# Editing an antibody Fv against a Hymenobacter DUF4168 protein

The binder covers a helical face of a DUF4168 domain-containing protein from Hymenobacter, plus a neighbouring loop, where charged and hydrophobic side chains mingle. Every structure and outcome here is computed, and no binding has been measured.

Target (possibly one domain of the protein): MTLKPLLLVAGLLAATAPSFAQTTPAAVAAATQTREMAERLKLNEAQYIRLLRVNRTRLDRQQEIELANKTNPARRSTLLAELQGQYEQECSRILSPSQLSQLQQDGSLPTGVANGNG

Starting Fv: VH: QVHLVQSGAEVKEPGSSVTVSCKASGGSFSKNAISWVRQAPGQGLEWMGGINPKEDLVTSAQRFQGRVTFTADESTTTVYMDLSSLRSDDTAVYYCARDFSDGKRPYRGLFFGALGSWGQGTLVTVSS VL: EIVMTQSPATLSLSSGERATLSCRASRSVKKYLAWYQQKPGQAPRLLIYDASKLATGFSARFAGSGSGTEFTLTISSLQSEDSAIYYCQQSKFIASITFGQGTKVEIK

Here is the predicted structure of the unmutated complex.
């Protein structure tokens, strides 16, 4: 779905190109984290694109959970643990076993969730 | 090699808008991000922002937010930069530049990094 | 915002001398540092990426080094065609990519 500004149109619609939404702080953080993963794990293009989407979703959802549960630490902790499990599952579907093993050595990323080879 | 070919020079009134186009020459639309960089006469380089249409990744430098818009048309392999509310200190050469990948890490061109291929530049003059 | 500071502002040397250009980042940019060469009336050309990797089309007389906050571009034997302005650029922080102000290299 691409709208193109038409330079030849001198009418009322010439300046109304579709605008892309400014990338949010969470999306910038996701891009930064995914770039660091790509460098360390030597991701191919498909892995990079898929993980970028996973990280965008994860960071957006994490912020939602934290805001909605500011005064309920038990529920916040439960929801964040579920989110972490979902993230680990997605990573295991995208990364090779050797990449996943290397990722787990940092302790800041998914640990040991297997979802077949793939 | 991919060449980036930009639209021609423009002379604009203060308060108006300008659109600069950047077409990938050579027939294939790059998956690499495209950045926009401007250079006022006698001044250094200033990154404005960029777009990667394959990833819906659009960002702009904070000083241009609200005034700059980036769009892309994959069918014509062209990206566009629209700058509105022009003022005299917007007089500059505007470059598009394609993110660099050295072939060993093809993912590098999918995020904003080093700028490998540059367009020829488009002079935009805003009358004082 | 990450400020990139280059020194000197102008470097005036004889042909054959060794040129050393410095670039300092206000915060660590790790190895996400590039150098560009710009001649009058031309677009910049990518010279160095990842702090130390030489771009295609440049002589091995150009070498980049450094990481973190301190970076150096060295031209081992200055040639007349090396007269240009050189810019460093950080890309560690993708929402706020920034360039240094440039170092002009002149041949006496």
């Amino acid at each position: 779905m691409t709208l193109k500004p038409l330079l030849l149109v001198a009418g009322l619609l010439a300046a109304t190109a579709p605008s892309f939404a400014q990338t949010t702080p969470a999306a910038v953080a996701a891009a930064t984290q995914t770039r660091e993963m790509a460098e360390r794990l030597k991701l191919n293009e498909a892995q990079y694109i898929r993980l970028l989407r996973v990280n965008r979703t994860r960071l957006d959802r994490q912020q939602e959970i934290e805001l909605a549960n500011k005064t309920n630490p038990a529920r916040r902790s439960t929801l964040l643990a579920e989110l972490q499990g979902q993230y680990e599952q997605e990573c295991s579907r995208i990364l090779s076993p050797s990449q996943l093993s290397q990722l787990q050595q940092d302790g800041s990323l998914p640990t040991g969730v297997a979802n077949g080879n793939g | 090699q991919v060449h980036l070919v930009q639209s021609g020079a423009e002379v604009k009134e203060p308060g108006s808008s300008v659109t600069v186009s950047c077409k990938a020459s050579g027939g294939s639309f790059s998956k690499n991000a495209i950045s926009w960089v401007r250079q006022a006469p006698g001044q250094g380089l200033e990154w404005m922002g960029g777009i990667n249409p394959k990833e819906d990744l659009v960002t702009s430098a904070q000083r241009f937010q609200g005034r700059v818009t980036f769009t892309a048309d994959e069918s014509t392999t062209t990206v566009y930069m629209d700058l509105s509310s022009l003022r005299s200190d917007d007089t500059a050469v505007y470059y598009c530049a394609r993110d660099f990948s050295d072939g060993k890490r093809p993912y590098r061109g999918l995020f904003f990094g080093a700028l490998g291929s540059w367009g020829q530049g488009t002079l935009v003059t805003v009358s004082s | 915002e990450i400020v990139m500071t280059q020194s000197p502002a102008t470097l005036s040397l004889s042909s054959g001398e060794r040129a050393t250009l410095s670039c300092r980042a206000s915060r660590s940019v790790k190895k996400y540092l590039a150098w560009y060469q710009q001649k009058p009336g031309q677009a910049p050309r990518l010279l160095i990426y990842d702090a130390s990797k030489l771009a295609t089309g440049f002589s091995a007389r150009f070498a980049g080094s450094g990481s973190g906050t301190e970076f150096t571009l060295t031209i081992s034997s200055l040639q007349s065609e090396d007269s240009a302005i050189y810019y460093c650029q950080q890309s560690k922080f993708i929402a706020s990519i920034t360039f240094g102000q440039g170092t002009k290299v002149e041949i006496k």

Numbering is sequential along each chain, rather than by an antibody scheme. Binder residues are marked VH or VL, and unmarked ones are the target's. Each step edits the incumbent, the best design so far, and is compared with it.

## Step 1: VH Tyr107→Ser / VL Lys92→Arg

VH Tyr107, in CDR-H3, lies against Ala38, Glu39, Leu43 and Tyr48. VL Lys92, in CDR-L3, salt-bridges Glu36 and binds Arg35 through its backbone.

The pair is expected to make little difference, so the incumbent stays. The arginine keeps both interactions, while the serine touches Arg35 and Tyr48 and hydrogen-bonds to Glu39, perhaps compensating for the missing ring.

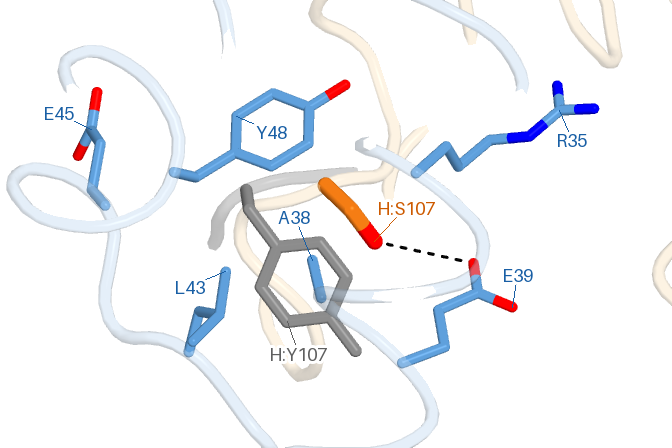
VH Tyr107→Ser near Arg35, Glu39 and Tyr48, with the old side chain gray, the new one orange and target residues blue. Dashes in these pictures mark polar contacts in a single prediction; the discussion ignores those that don't recur across predictions.

## Step 2: VH Leu57→Glu / VH Arg105→His / VH Tyr107→Leu / VL Ile94→Leu

VH Leu57, in CDR-H2, touches Thr23, and VL Ile94 touches Val28. VH Arg105 salt-bridges Glu39, which VH Tyr107 also covers.

This set is expected to hurt and is dropped. The complex is modelled too uncertainly to read new contacts or assign a cause.

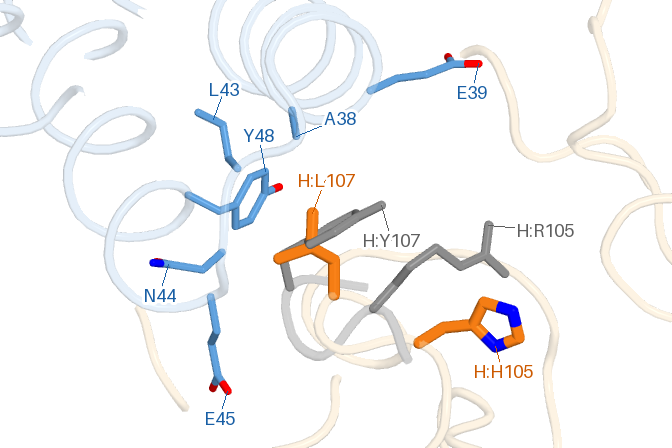
VH Tyr107→Leu / VH Arg105→His near Ala38, Glu39 and Tyr48.

## Step 3: VH Phe111→Leu / VL Ile94→Phe

VH Phe111 rests on Arg35 and Tyr48, and VL Ile94 on Val28.

Together the edits are expected to help, and both carry forward. The leucine keeps its predecessor's partners, while the new VL ring spreads from Val28 onto Ala31 and Thr32. Covering these small helix residues more fully may explain the gain, though neither edit is tested alone.

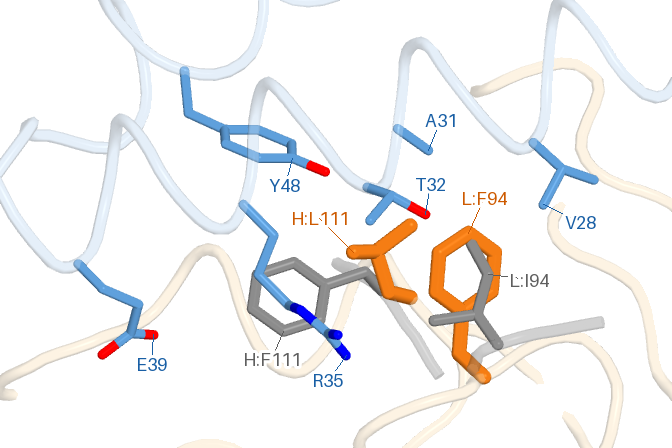
VL Ile94→Phe / VH Phe111→Leu near Val28, Ala31, Thr32, Arg35 and Tyr48.

## Step 4: VH Glu55→Ala / VH Val58→Leu / VH Arg105→Asn / VH Tyr107→Trp

VH Glu55 only grazes Ile49, Leu52 and Arg56, and VH Val58 pairs backbones with Thr23. VH Arg105 and VH Tyr107 both engage Glu39.

The combination is expected to help and becomes the incumbent. The leucine adds packing on Phe20 and Ala21, and the tryptophan spans Arg35, Glu39 and Tyr48. The alanine and asparagine contribute little contact, but VH Asp56 gains a salt bridge to Arg56. These gains apparently outweigh losing the Glu39 bridges from VH Arg105 and VH Arg108.

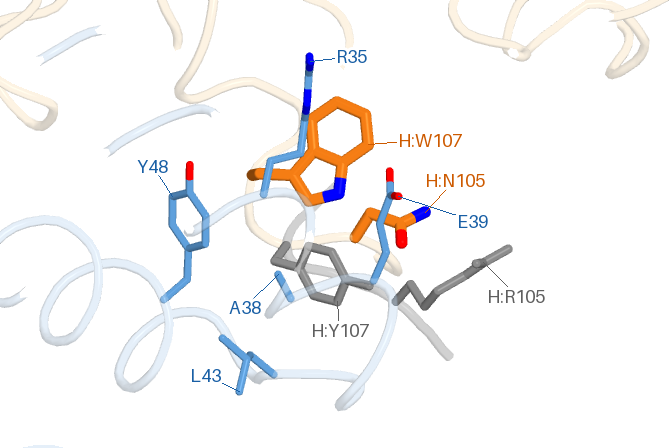
VH Tyr107→Trp / VH Arg105→Asn near Arg35, Glu39 and Tyr48.

## Step 5: VH Asp56→His / VH Leu58→Trp

VH Asp56 pairs with Arg56, while VH Leu58 lies along Phe20, Ala21 and Thr23.

These edits are expected to hurt badly, leaving the incumbent in place. Both new residues touch Phe20 and bond to Ala21's backbone. However, histidine cannot replace the negative charge at Arg56, and VH Lys31 loses its bridge to Glu45. Those charge pairs may matter more than the added loop contacts.

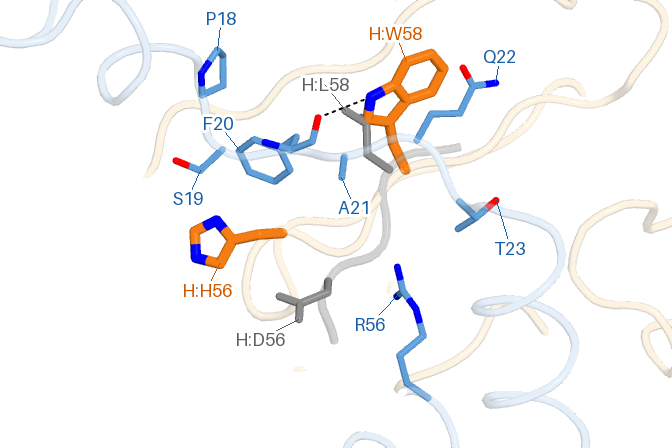
VH Leu58→Trp / VH Asp56→His near Phe20, Ala21, Thr23 and Arg56.

## Step 6: VH Pro53→Asn / VH Lys54→His / VH Leu58→Val / VL Tyr32→Val

VH Pro53 and VH Leu58 contact Phe20, and VH Lys54 brushes Arg53. VL Tyr32, in CDR-L1, lies on Arg35 and hydrogen-bonds to Glu39.

The set is expected to hurt considerably and is discarded. The histidine reaches Ile49, but the asparagine and VL valine find no stable partner, and the VH valine keeps only backbone bonds. Uncovering Phe20, losing the tyrosine's contacts and breaking the Arg56 bridge could all contribute.

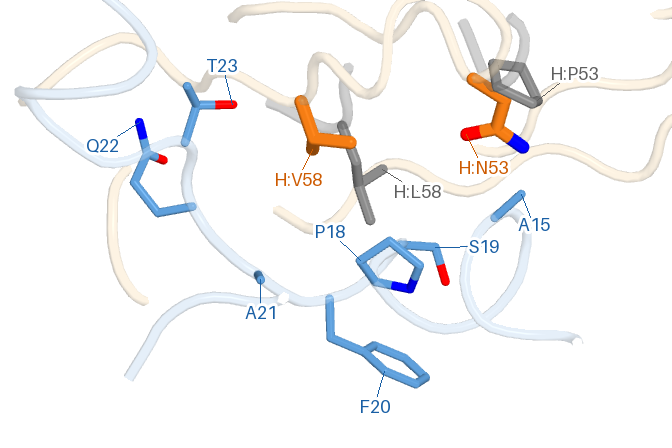
VH Leu58→Val / VH Pro53→Asn near Phe20, Ala21 and Thr23.

## Step 7: VH Ile51→Val / VH Asp56→His / VH Leu58→Asn / VH Leu111→Phe

VH Ile51 and VH Leu58 flank Phe20, VH Asp56 bridges to Arg56, and VH Leu111 touches Ala31 and Arg35.

The package is expected to hurt, so none of it stays. The valine and asparagine still touch Phe20, and the phenylalanine adds Tyr48. The histidine holds Arg56 only through a backbone bond, making the lost charge pair a plausible cause again.

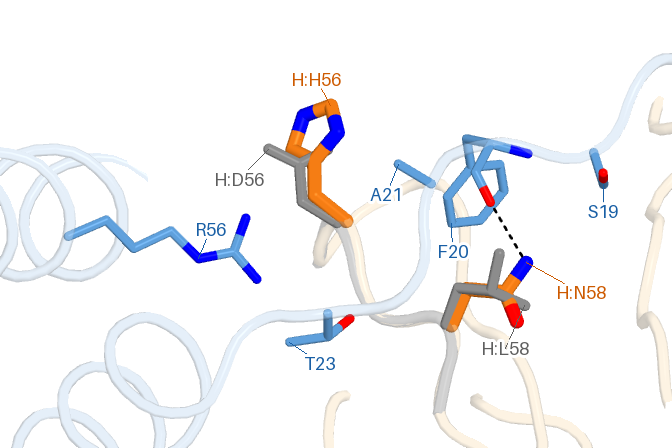
VH Leu58→Asn / VH Asp56→His near Phe20, Thr23 and Arg56, with the old binder overlaid on the new pose.

## Step 8: VH Lys54→Leu / VH Asp56→Glu / VH Arg108→Lys / VL Phe94→Ile

VH Lys54 skims Arg53, VH Asp56 pairs with Arg56, and VH Arg108 has no consistent partner. VL Phe94 covers Val28 and Ala31.

This group is expected to help, giving a new incumbent with a shifted pose. The leucine meets hydrophobic Ile49, and the longer glutamate keeps the Arg56 bridge while reaching Phe20. The lysine stays unengaged, and the restored isoleucine touches only Val28. A better CDR-H2 fit is the likely reason, and the VL ring appears dispensable here.

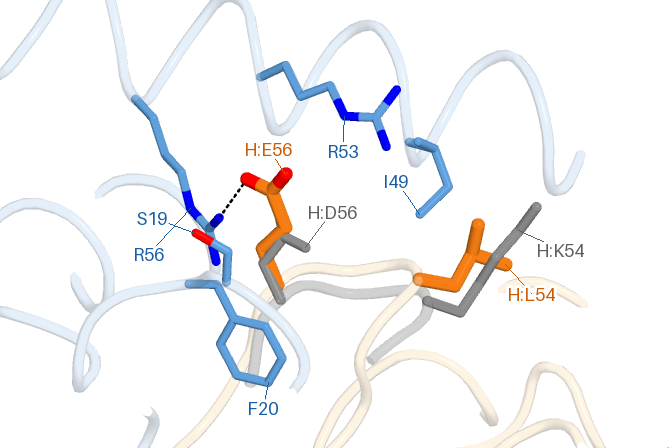
VH Asp56→Glu / VH Lys54→Leu near Phe20, Ile49 and Arg56.

## Step 9: VH Leu58→Gln / VH Trp107→Thr

VH Leu58 now sits against Phe20 and Gln22. VH Trp107 covers Arg35, Ala38, Glu39 and Tyr48.

The pair is expected to hurt and is set aside. Glutamine trades packing for a hydrogen bond to Phe20's backbone, and threonine keeps only Ala38 and Tyr48. VH Leu110 also leaves Ile49. Reduced packing may be responsible, although step 1 tolerated a small residue at VH 107.

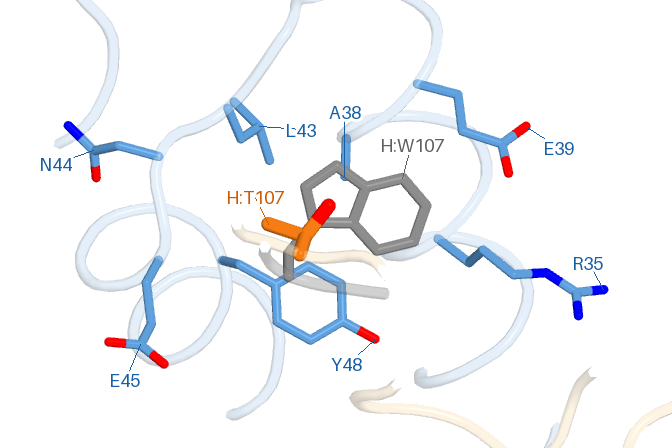
VH Trp107→Thr near Arg35, Ala38, Glu39 and Tyr48.

## Step 10: VH Thr59→Ser / VL Ser91→Gln

VH Thr59 lightly touches Gln22 and Thr23, and VL Ser91 binds Arg35 through its backbone.

These changes are expected to hurt, and the incumbent stands. Both positions keep their contacts, and only VH Pro106's packing on Glu45 disappears, so the contacts offer little explanation.

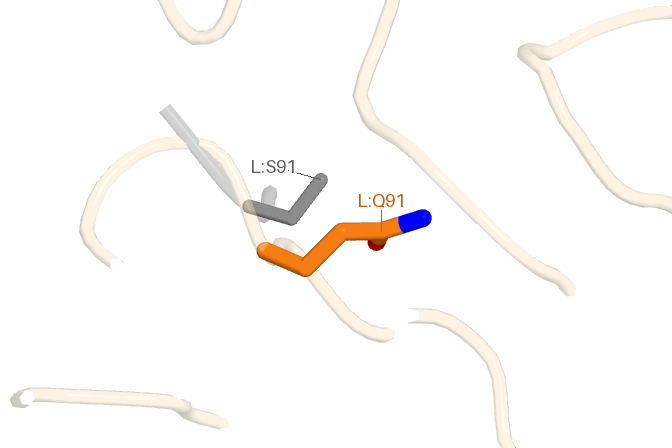
VL Ser91→Gln, with no target residue near enough to be drawn.

## Step 11: VH Leu58→Val / VL Lys92→Leu

VH Leu58 contacts Phe20, Gln22 and Thr23, while VL Lys92's backbone binds Arg35.

The edits are expected to hurt a great deal and are not kept. The backbone bonds survive, but the shorter valine leaves Gln22, and VH Glu56 loses its Arg56 bridge. That indirect loss may be the costly one.

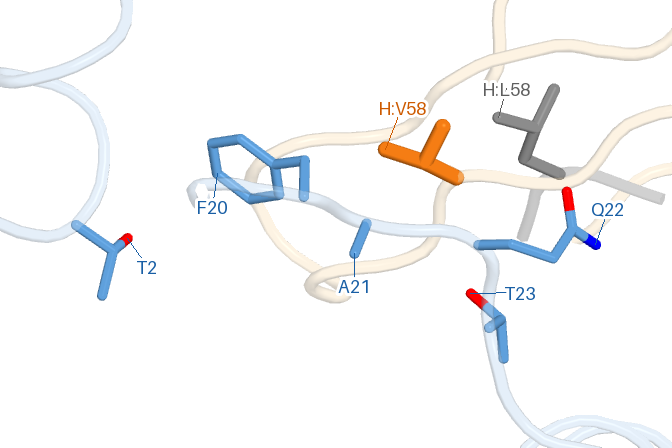
VH Leu58→Val near Phe20, Gln22 and Thr23.

## Step 12: VH Leu58→Ile / VL Lys30→Gly

VH Leu58 again starts against Phe20, Gln22 and Thr23. VL Lys30 has no lasting target contact.

This pair is expected to be roughly neutral, so the incumbent remains. The glycine touches nothing steadily. Isoleucine keeps the Thr23 bonds but gives up side-chain packing, perhaps offset by a hydrogen bond from VH Thr59 to Gln22.

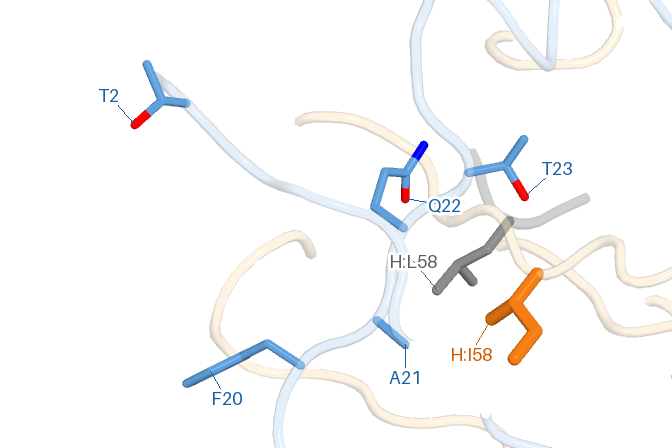
VH Leu58→Ile near Phe20, Gln22 and Thr23.

## Step 13: VH Pro53→Arg / VH Glu56→Trp / VL Ser91→Glu / VL Ile94→Val

VH Pro53 and VH Glu56 touch Phe20, with the latter also bridging to Arg56. VL Ser91 binds Arg35, and VL Ile94 rests on Val28.

The combination is expected to hurt severely and is dropped. The arginine and tryptophan still meet Phe20, and the VL glutamate keeps only the backbone bond. The Arg56 bridge vanishes, and CDR-L3 slips off Val28 as the valine moves to Ala31. Either loss could matter.

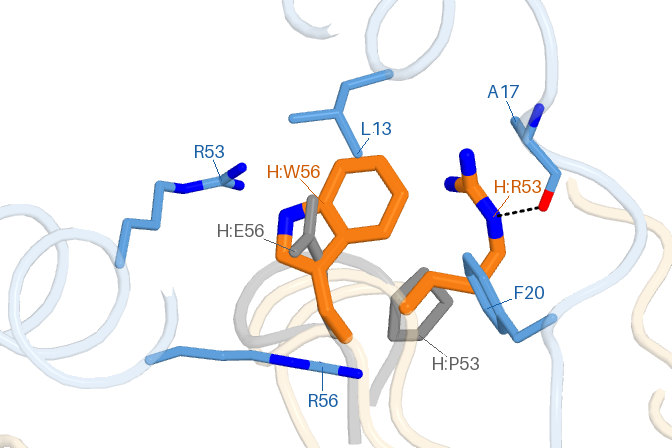
VH Glu56→Trp / VH Pro53→Arg near Phe20, Arg53 and Arg56.

## Step 14: VH Leu54→Asn / VH Leu57→Tyr / VH Asn105→Phe / VL Tyr32→Phe

VH Leu54 contacts Ile49, VH Leu57 grazes Phe20 and Thr23, and VH Asn105 is unengaged. VL Tyr32 touches Arg35 and hydrogen-bonds to Glu39.

These edits are expected to hurt substantially, and the incumbent holds. In a shifted pose, the asparagine makes a backbone bond to Arg53, the tyrosine reaches Ala31, and the VH phenylalanine brushes Lys42. Without a hydroxyl, VL Phe32 cannot bond to Glu39. VH Leu58 also loses its backbone pairing with Thr23, suggesting that CDR-H2 sits less well.

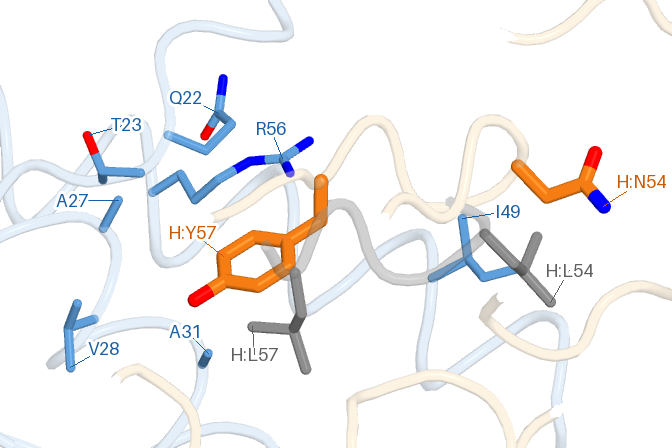
VH Leu57→Tyr / VH Leu54→Asn near Thr23, Ala31 and Ile49.

## The resulting design

The best design comes from step 8 and includes the VH edits of steps 3 and 4, with VL back at its starting sequence. It is predicted to be far better than the start, with moderate confidence in the interface.

Final Fv: VH: QVHLVQSGAEVKEPGSSVTVSCKASGGSFSKNAISWVRQAPGQGLEWMGGINPLAELLTSAQRFQGRVTFTADESTTTVYMDLSSLRSDDTAVYYCARDFSDGKNPWKGLLFGALGSWGQGTLVTVSS VL: EIVMTQSPATLSLSSGERATLSCRASRSVKKYLAWYQQKPGQAPRLLIYDASKLATGFSARFAGSGSGTEFTLTISSLQSEDSAIYYCQQSKFIASITFGQGTKVEIK

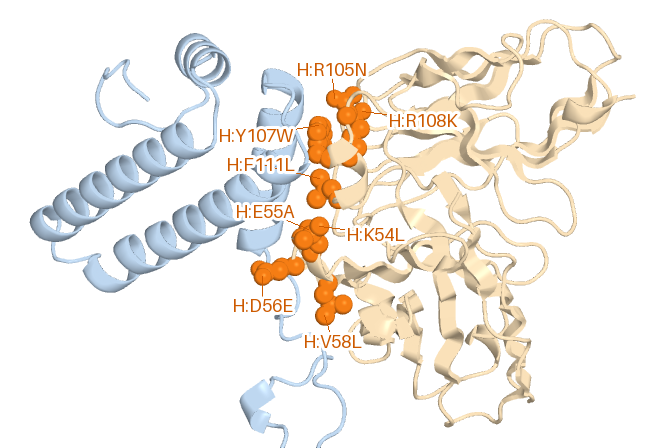
The final complex, with the target pale blue, the binder pale orange and side chains that differ from the start as orange spheres.

## What this target wants

Because edits always came in groups, these preferences are inferences. In CDR-H2, the predictions favor an acid at VH 56 facing Arg56, as every step that loses this bridge fares worse. They also favor leucine at VH 54 against Ile49, VH Ile51 and VH Pro53 around Phe20, and leucine or isoleucine at VH 58, its backbone paired with Thr23.

On the helices, they favor VH Trp107, VH Leu110 and VH Leu111 over the Arg35, Tyr48 and Ile49 patch, with VH Lys31 bridging to Glu45. VL Tyr32 supplies a hydroxyl for Glu39, the backbones of VL 91 and 92 hold Arg35, and a hydrophobic VL 94 covers Val28.

The predictions argue against histidine or tryptophan at VH 56, polar or very bulky residues at VH 58, a return to valine there, and replacing VL Ser91 or VL Tyr32. Extra contacts alone do not reliably help, especially when they cost the Arg56 bridge or the Thr23 pairing.